The target, an HTH ArsR-type domain-containing protein from the Terrabacteria group: MPHDHLRVLAHPLRLRILSLLTGTAMSAAEAARELGETQANTSYHIRRLHDAGLLQVAEEIQIRGGRAKRYRHHPDSGRRLTSRKPGEEQLLTKAIATELLRRAAERARDRPASLTDAELWVAPELWARTLKQATTLSEELHAAAQPPRTPGTIRVSASVALFELTAEDRR

The starting binder, a nanobody: QLQLVESGGGLVQAGGSMRLSCAASGSISKYAMGWHRQAPGKQRELVAAISDYGTDYDDSVKGRFTISRDNTKNTVYLQMNSLKVEDTAVYYCARYGRGIIIYKYWGQGTQVTVSS

Modelled complex:
Amino acid sequence: MPHDHLRVLAHPLRLRILSLLTGTAMSAAEAARELGETQANTSYHIRRLHDAGLLQVAEEIQIRGGRAKRYRHHPDSGRRLTSRKPGEEQLLTKAIATELLRRAAERARDRPASLTDAELWVAPELWARTLKQATTLSEELHAAAQPPRTPGTIRVSASVALFELTAEDRR
Amino acid sequence: QLQLVESGGGLVQAGGSMRLSCAASGSISKYAMGWHRQAPGKQRELVAAISDYGTDYDDSVKGRFTISRDNTKNTVYLQMNSLKVEDTAVYYCARYGRGIIIYKYWGQGTQVTVSS
């Protein structure tokens, strides 16, 4: 039975690998070079993602010494991203925050950006619409992703984390 | 914006059958689709899911329920056989996100009531 797929995603390097492989297929060696990571470490995380159904083998290529698999973000990954265990969403949020901090150090100077932070009380109907709009934005970005350094593209950072808070009394 | 509309719910006797339909306002062919249900006082739970890569069923419905879809009609079905009183719930259609997108698009739900 599929379990704990959200926990597999809750790791900064695995988030980087998934982002990279959204717009292109790569081998572990290719992904390691692109990310500045060791091939061994990258291979380990690719295996974890593949076993969880978040990556698929998209092609095989001939290399010196045999054949290598190229991986891409699995089209079915959305079905796999369900959590029923307390704490898994918090782990994912921590991983997203860690990755956002890493990318913020690489923010381009004097380029348009949008940053916001808020803890708010809003009507549920507005909140439902807000979640749908954020999902549409995210789907557009993922669908349009291209291989690194494709002419006419820019490298961007996007993190979206919208969630309801408990209404607990904090007195 | 994607809309999902469920139909086919109602009252049925235990042991009976019922088919739910979910019509989508846009293409579903590249997405996983699913049925979830929520009984009174309980959390919404997965019933069945379908994609180009296979199907999944909750253990409580295996062998009794079948998920299917017609991509040309942008419609997902749930055939429910050998219904039990425990199957009583509001049934919701969902389209799952692609990529690292945890949000699901939901329909408004259709009530299924199984009487003894």

The site includes a loop and helix spanning target His73 to Leu81, several helical leucines, and a helix face running from target Leu131 to His142. The binder's CDR1 and CDR2 loops meet the first region, while CDR3 reaches all three. Residues are numbered sequentially along each chain, not by an antibody scheme. Every structure and change in binding here is predicted rather than measured.

## Round 1: Ile101

What does valine in place of Ile101 do in the binder's CDR3?

Predicted affinity holds steady. Though a carbon shorter, valine reaches the same target residues, Thr135, Ser138 and Glu139, so a smaller branched side chain seems sufficient. The substitution is not kept.

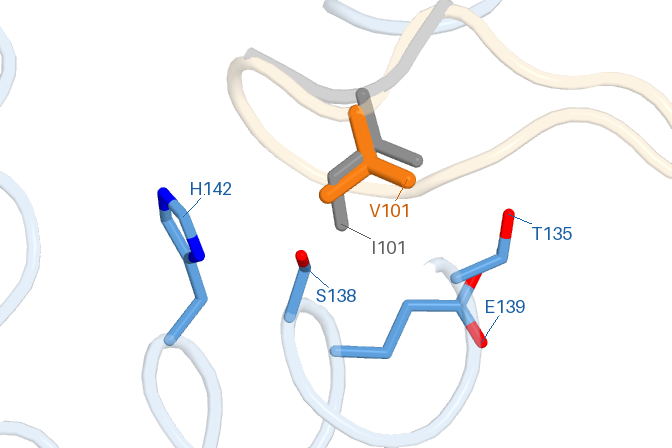
Valine in place of Ile101 beside target Thr135, Ser138, Glu139 and His142, with the old side chain gray, the new one orange and target residues blue. These views use one predicted model apiece and draw its polar contacts as dashes; some don't hold up in repeat predictions, and the text doesn't count them.

## Round 2: Ala32

How does the binder fare with glutamine in place of Ala32, in CDR1?

The substitution is predicted to be harmless, but no improvement. Alanine rests against target Arg79; glutamine also hydrogen-bonds to it and touches target Asp76. Losses elsewhere, including the backbone hydrogen bond between binder Gly97 and target Gly78, may cancel the gain. Alanine stays.

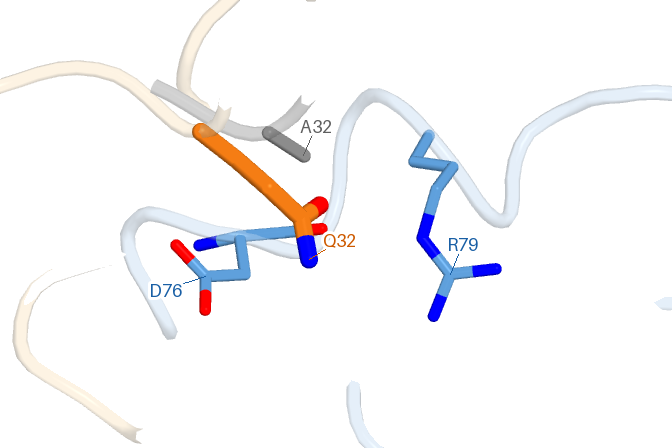
Glutamine in place of Ala32, with target Asp76 and Arg79.

## Round 3: Arg95

What follows from histidine in place of Arg95 in CDR3?

Predicted affinity falls. Arginine forms a salt bridge with target Glu139, which the shorter, mostly uncharged histidine would struggle to reproduce. That is an inference, since the variant cannot be placed reliably on the target. Arginine is retained.

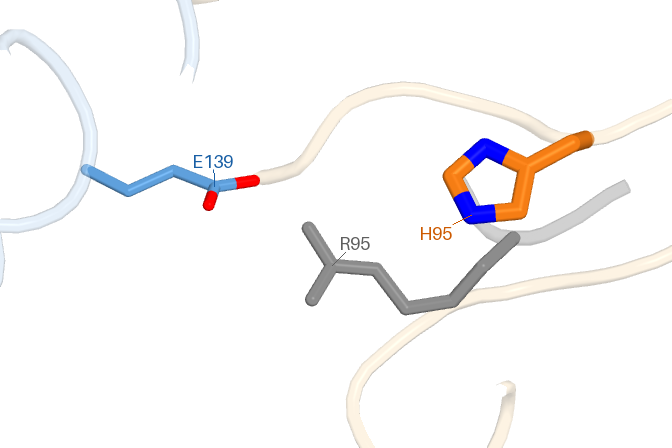
Histidine in place of Arg95, with target Glu139.

## Round 4: Lys104

Does alanine in place of Lys104 in CDR3 matter?

The modelled interaction is about as strong as before. Lysine only grazes target Thr82 and alanine makes no lasting contact, so this side chain appears to contribute little. Binder Gly97 and Tyr103 lose contacts without evident cost. Lysine remains.

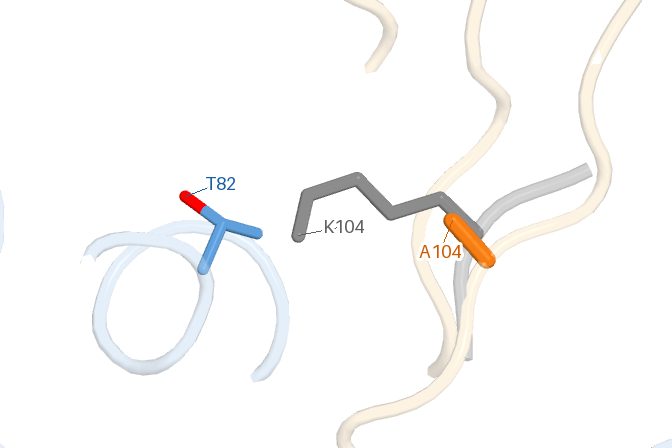
Alanine in place of Lys104, with target Thr82.

## Round 5: Arg98

What happens with proline in place of Arg98 in CDR3?

Predicted affinity falls sharply. Arginine lies against target Pro75, while the variant yields no trustworthy binding geometry. Proline restricts the backbone and lacks an amide hydrogen, so it may distort the loop. The substitution is dropped.

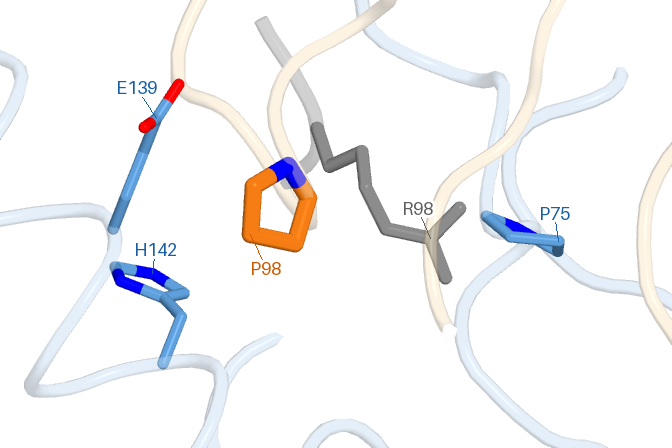
Proline in place of Arg98, with target Pro75, Glu139 and His142.

## Round 6: Tyr96

What is the effect of threonine in place of Tyr96 in CDR3?

It is predicted to be very harmful. Tyrosine sits against target Gly78 and Arg79, a surface that threonine is probably too short to cover, although the variant's contacts are uncertain. Tyrosine stays.

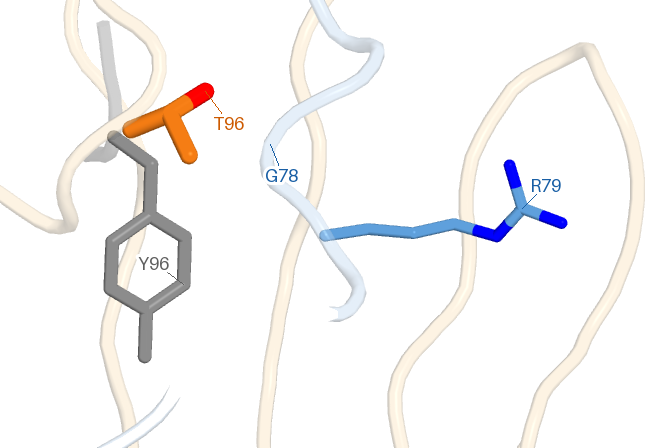
Threonine in place of Tyr96, with target Gly78 and Arg79.

## Round 7: Tyr103

How does isoleucine in place of Tyr103, also in CDR3, compare?

The modelled interaction gets much weaker. Tyrosine lies along target Leu131, Lys132 and Thr135. No dependable arrangement emerges for isoleucine, but the result suggests that hydrophobicity alone cannot replace a broad ring on this helix. The starting sequence remains the best design so far.

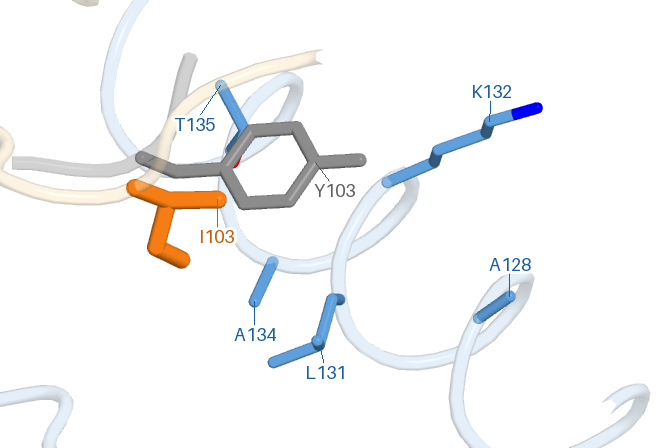
Isoleucine in place of Tyr103, near target Leu131, Lys132 and Thr135.

## Round 8: Ile100

What comes of phenylalanine in place of Ile100 in CDR3?

Predicted affinity rises greatly. Isoleucine touches target Leu9 and Leu18; phenylalanine keeps these, adds target Leu15, Leu81 and Leu92, and hydrogen-bonds through its backbone to target His73. The larger ring seems to fill a hydrophobic pocket more completely.

Nearby, binder Gly99 gains backbone hydrogen bonds to target Pro75 and Gly78, while binder Gly97 loses its bond to the latter. This becomes the best design so far.

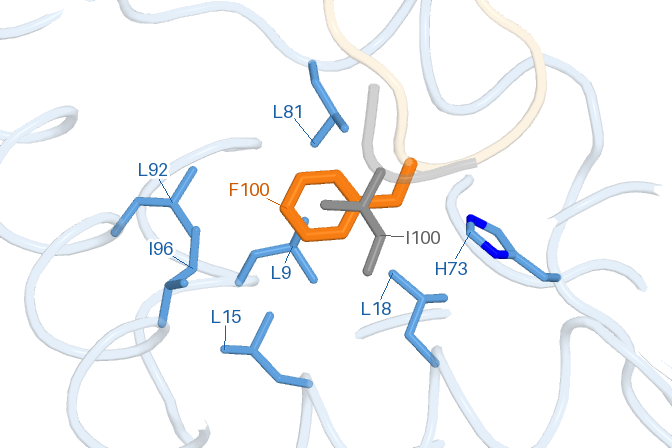
Phenylalanine in place of Ile100, among target Leu9, Leu15, Leu18, His73, Leu81, Leu92 and Ile96.

## Round 9: Tyr53

With Phe100 carried forward, what does methionine in place of Tyr53 do in CDR2?

It is expected to reduce affinity substantially. Tyrosine contacts target Gln56, His74 and Pro75, of which methionine keeps only His74. Binder Phe100 also loses its bond to target His73. A flat, rigid ring may support this target loop better than a flexible chain. Tyrosine is kept.

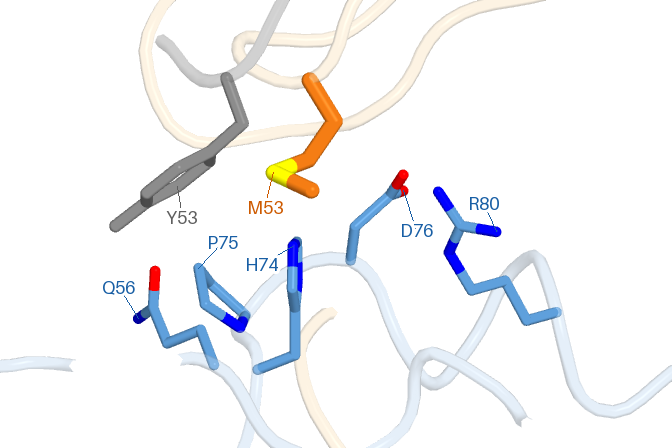
Methionine in place of Tyr53, near target Gln56, His74 and Pro75.

## Round 10: Gly99

What happens with tyrosine in place of Gly99 in CDR3?

The modelled interaction gets stronger. Tyrosine preserves glycine's backbone hydrogen bonds to target Pro75 and Gly78 and adds packing against target Thr22, His73, His74, Pro75 and His142. Covering this partly polar surface apparently outweighs losing the contact of binder Arg98 with target Pro75 and the bond from binder Phe100 to target His73. Tyr99 joins Phe100 in the best design so far.

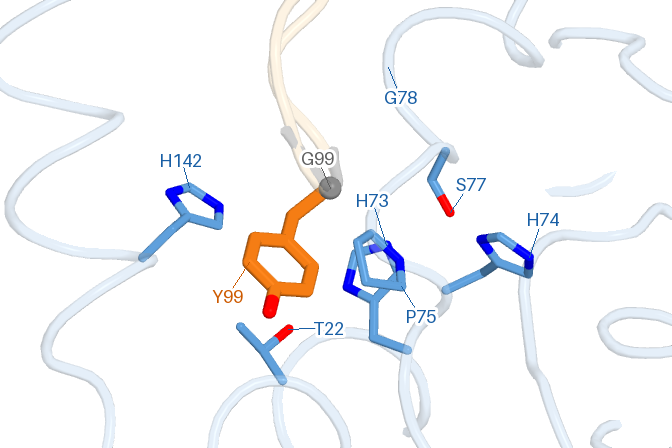
Tyrosine in place of Gly99, near target Thr22, His73, His74, Pro75, Gly78 and His142.

## Round 11: Ile101

How does this design respond to histidine in place of Ile101?

The substitution is predicted to be harmful and is discarded. Isoleucine now meets target Ser138, Glu139 and His142, whereas histidine meets target Thr135 and Ser138. Other contacts shift both ways: binder Tyr31 gains a hydrogen bond to target Glu139, but binder Tyr99 leaves target Thr22. A polar ring may fit here less well than a branched aliphatic group.

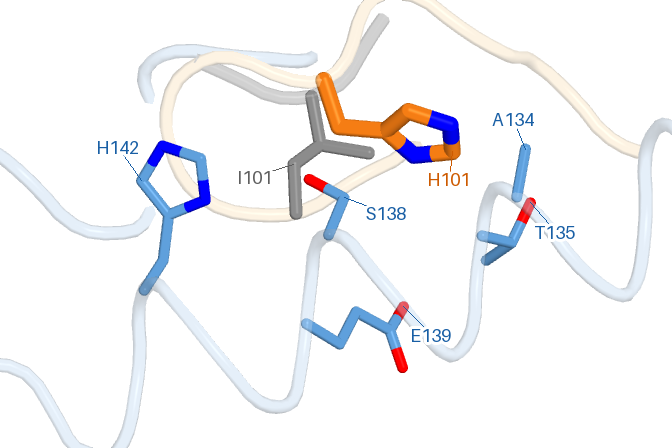
Histidine in place of Ile101, near target Thr135, Ser138, Glu139 and His142.

## Round 12: Arg98

What does lysine in place of Arg98 mean for the binder?

Predicted affinity hardly moves. Arginine now only brushes target Pro75 and Gly78. Lysine keeps the charge and is similarly peripheral, also skimming target Glu139, so there seems little to gain or lose. Arginine stays.

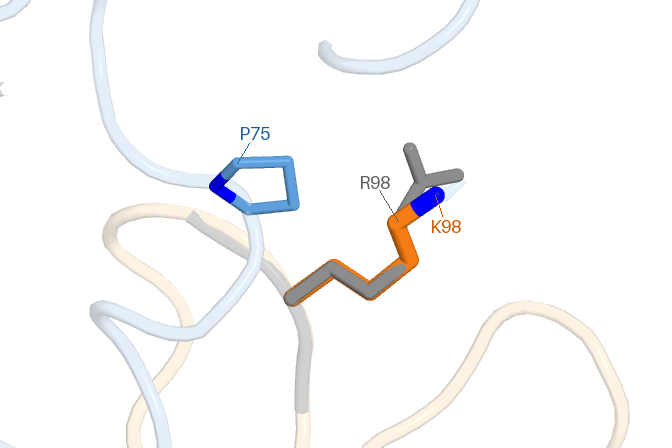
Lysine in place of Arg98, with target Pro75.

## Round 13: Arg98

And what about tryptophan in place of Arg98?

This is expected to leave affinity about the same. Tryptophan settles against target Pro75 and Ala143, where arginine made little contact, but the added packing brings no clear benefit and is not adopted. Tolerance of such different side chains suggests that proline's problem, in the earlier design, lay in the backbone.

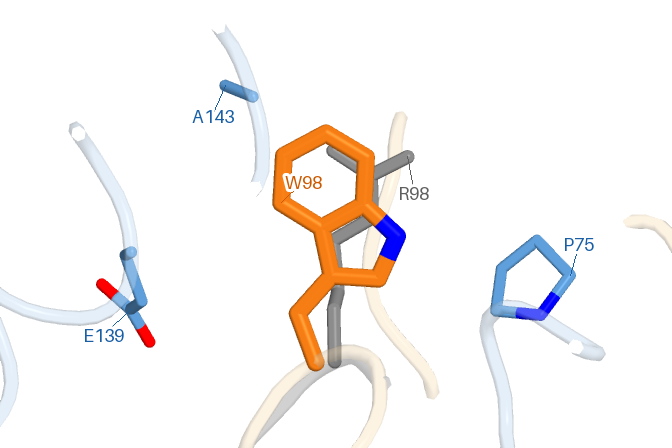
Tryptophan in place of Arg98, with target Pro75, Glu139 and Ala143.

## Round 14: Ile102

What results from alanine in place of Ile102 in CDR3?

The modelled interaction is essentially unchanged. Both residues touch target Leu81, so the extra bulk appears dispensable. Elsewhere, binder Tyr103 gains contact with target Leu131 and binder Ala32 loses target Arg79. Isoleucine remains.

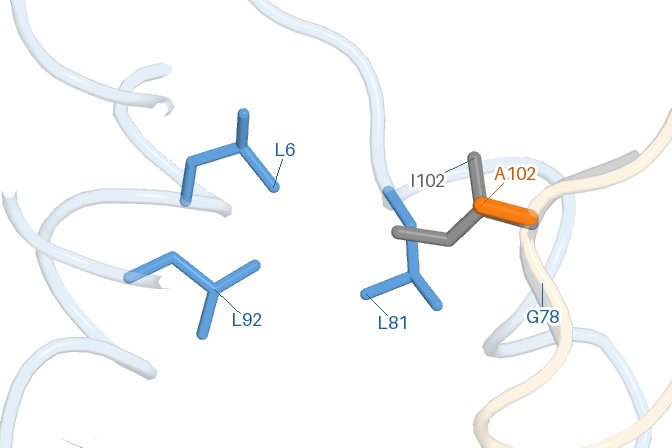
Alanine in place of Ile102, with target Leu6, Gly78, Leu81 and Leu92.

## Round 15: Tyr96

How does the binder do with tryptophan in place of Tyr96?

Predicted affinity stays level, and tyrosine is retained. Either ring lies against target Arg79. Taken with the threonine result, this suggests that the position needs a broad aromatic face, a common partner for arginine.

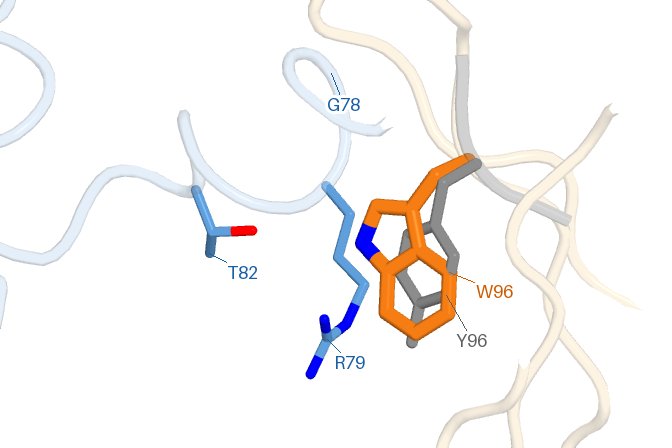
Tryptophan in place of Tyr96, with target Gly78, Arg79 and Thr82.

## Round 16: Ala32

What is the effect of lysine in place of Ala32 in CDR1?

The modelled interaction gets far weaker. Lysine keeps alanine's contact with target Arg79 and adds a salt bridge to target Asp76, but brings its positive charge close to target Arg80. Binder Ala49 also loses contact with target Arg79. Repulsion and crowding plausibly outweigh the bridge, and alanine stays.

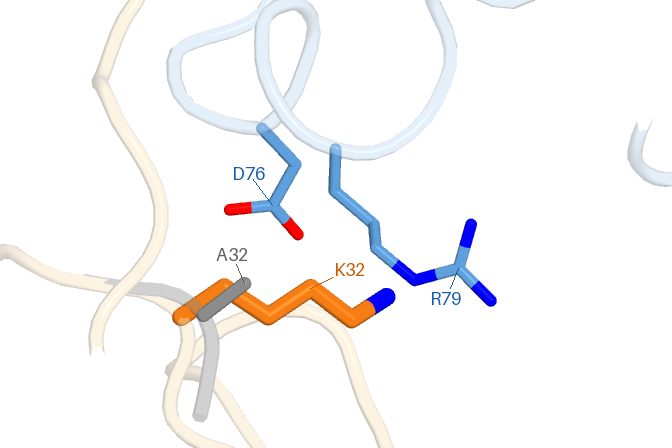
Lysine in place of Ala32, with target Asp76 and Arg79.

## Round 17: Ala32

How does tyrosine in place of Ala32 compare with the best design so far?

Predicted affinity falls, so it is not kept. Like glutamine, tyrosine adds contact with target Asp76 and a hydrogen bond to target Arg79. Like lysine, however, it separates binder Ala49 from that arginine, which glutamine did not do in the starting design. The ring may be too bulky here.

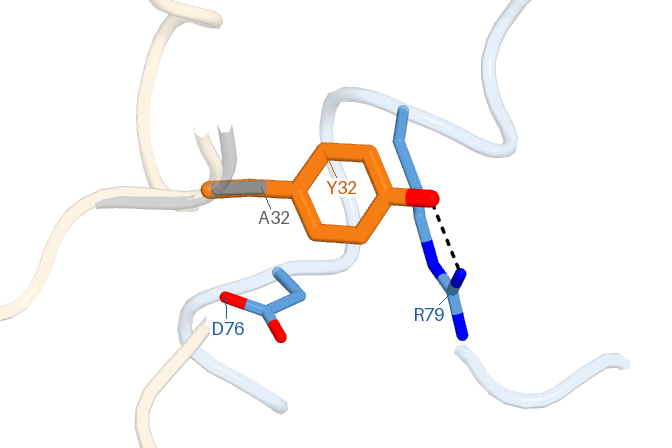
Tyrosine in place of Ala32, with target Asp76 and Arg79.

## What the target wants

The best design overall has tyrosine in place of Gly99 and phenylalanine in place of Ile100: QLQLVESGGGLVQAGGSMRLSCAASGSISKYAMGWHRQAPGKQRELVAAISDYGTDYDDSVKGRFTISRDNTKNTVYLQMNSLKVEDTAVYYCARYGRYFIIYKYWGQGTQVTVSS

Its predicted affinity is far above that of the start, and its interface is modelled with moderate confidence.

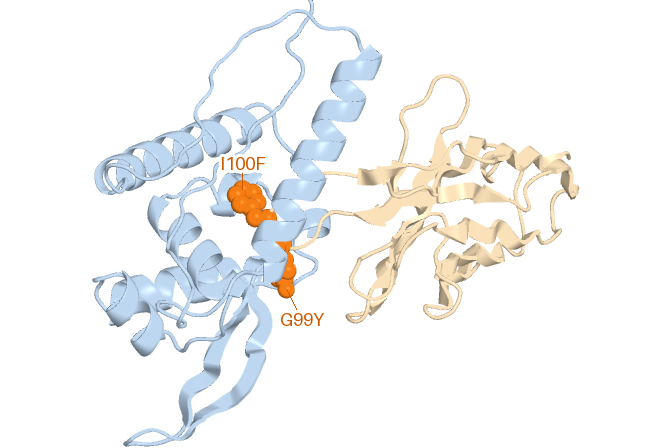
The whole final complex, target pale blue and binder pale orange, with binder Tyr99 and Phe100 as orange spheres.

The predictions favor aromatic residues in the middle of CDR3: phenylalanine at binder position 100 for the leucine-rich pocket, and tyrosine at 99 against target His73 to Pro75, with its backbone hydrogen bonds intact. They also favor keeping rings at binder positions 53, 96 and 103, against target Pro75, Arg79 and Thr135 respectively. Arginine suits binder position 95, opposite target Glu139, and a branched aliphatic residue suits 101.

Binder positions 102 and 104 tolerate alanine, and 98 accepts lysine or tryptophan. The predictions argue against proline at 98, histidine at 95 or 101, and lysine or tyrosine at 32, where alanine suffices and a new hydrogen bond or salt bridge brings no net gain.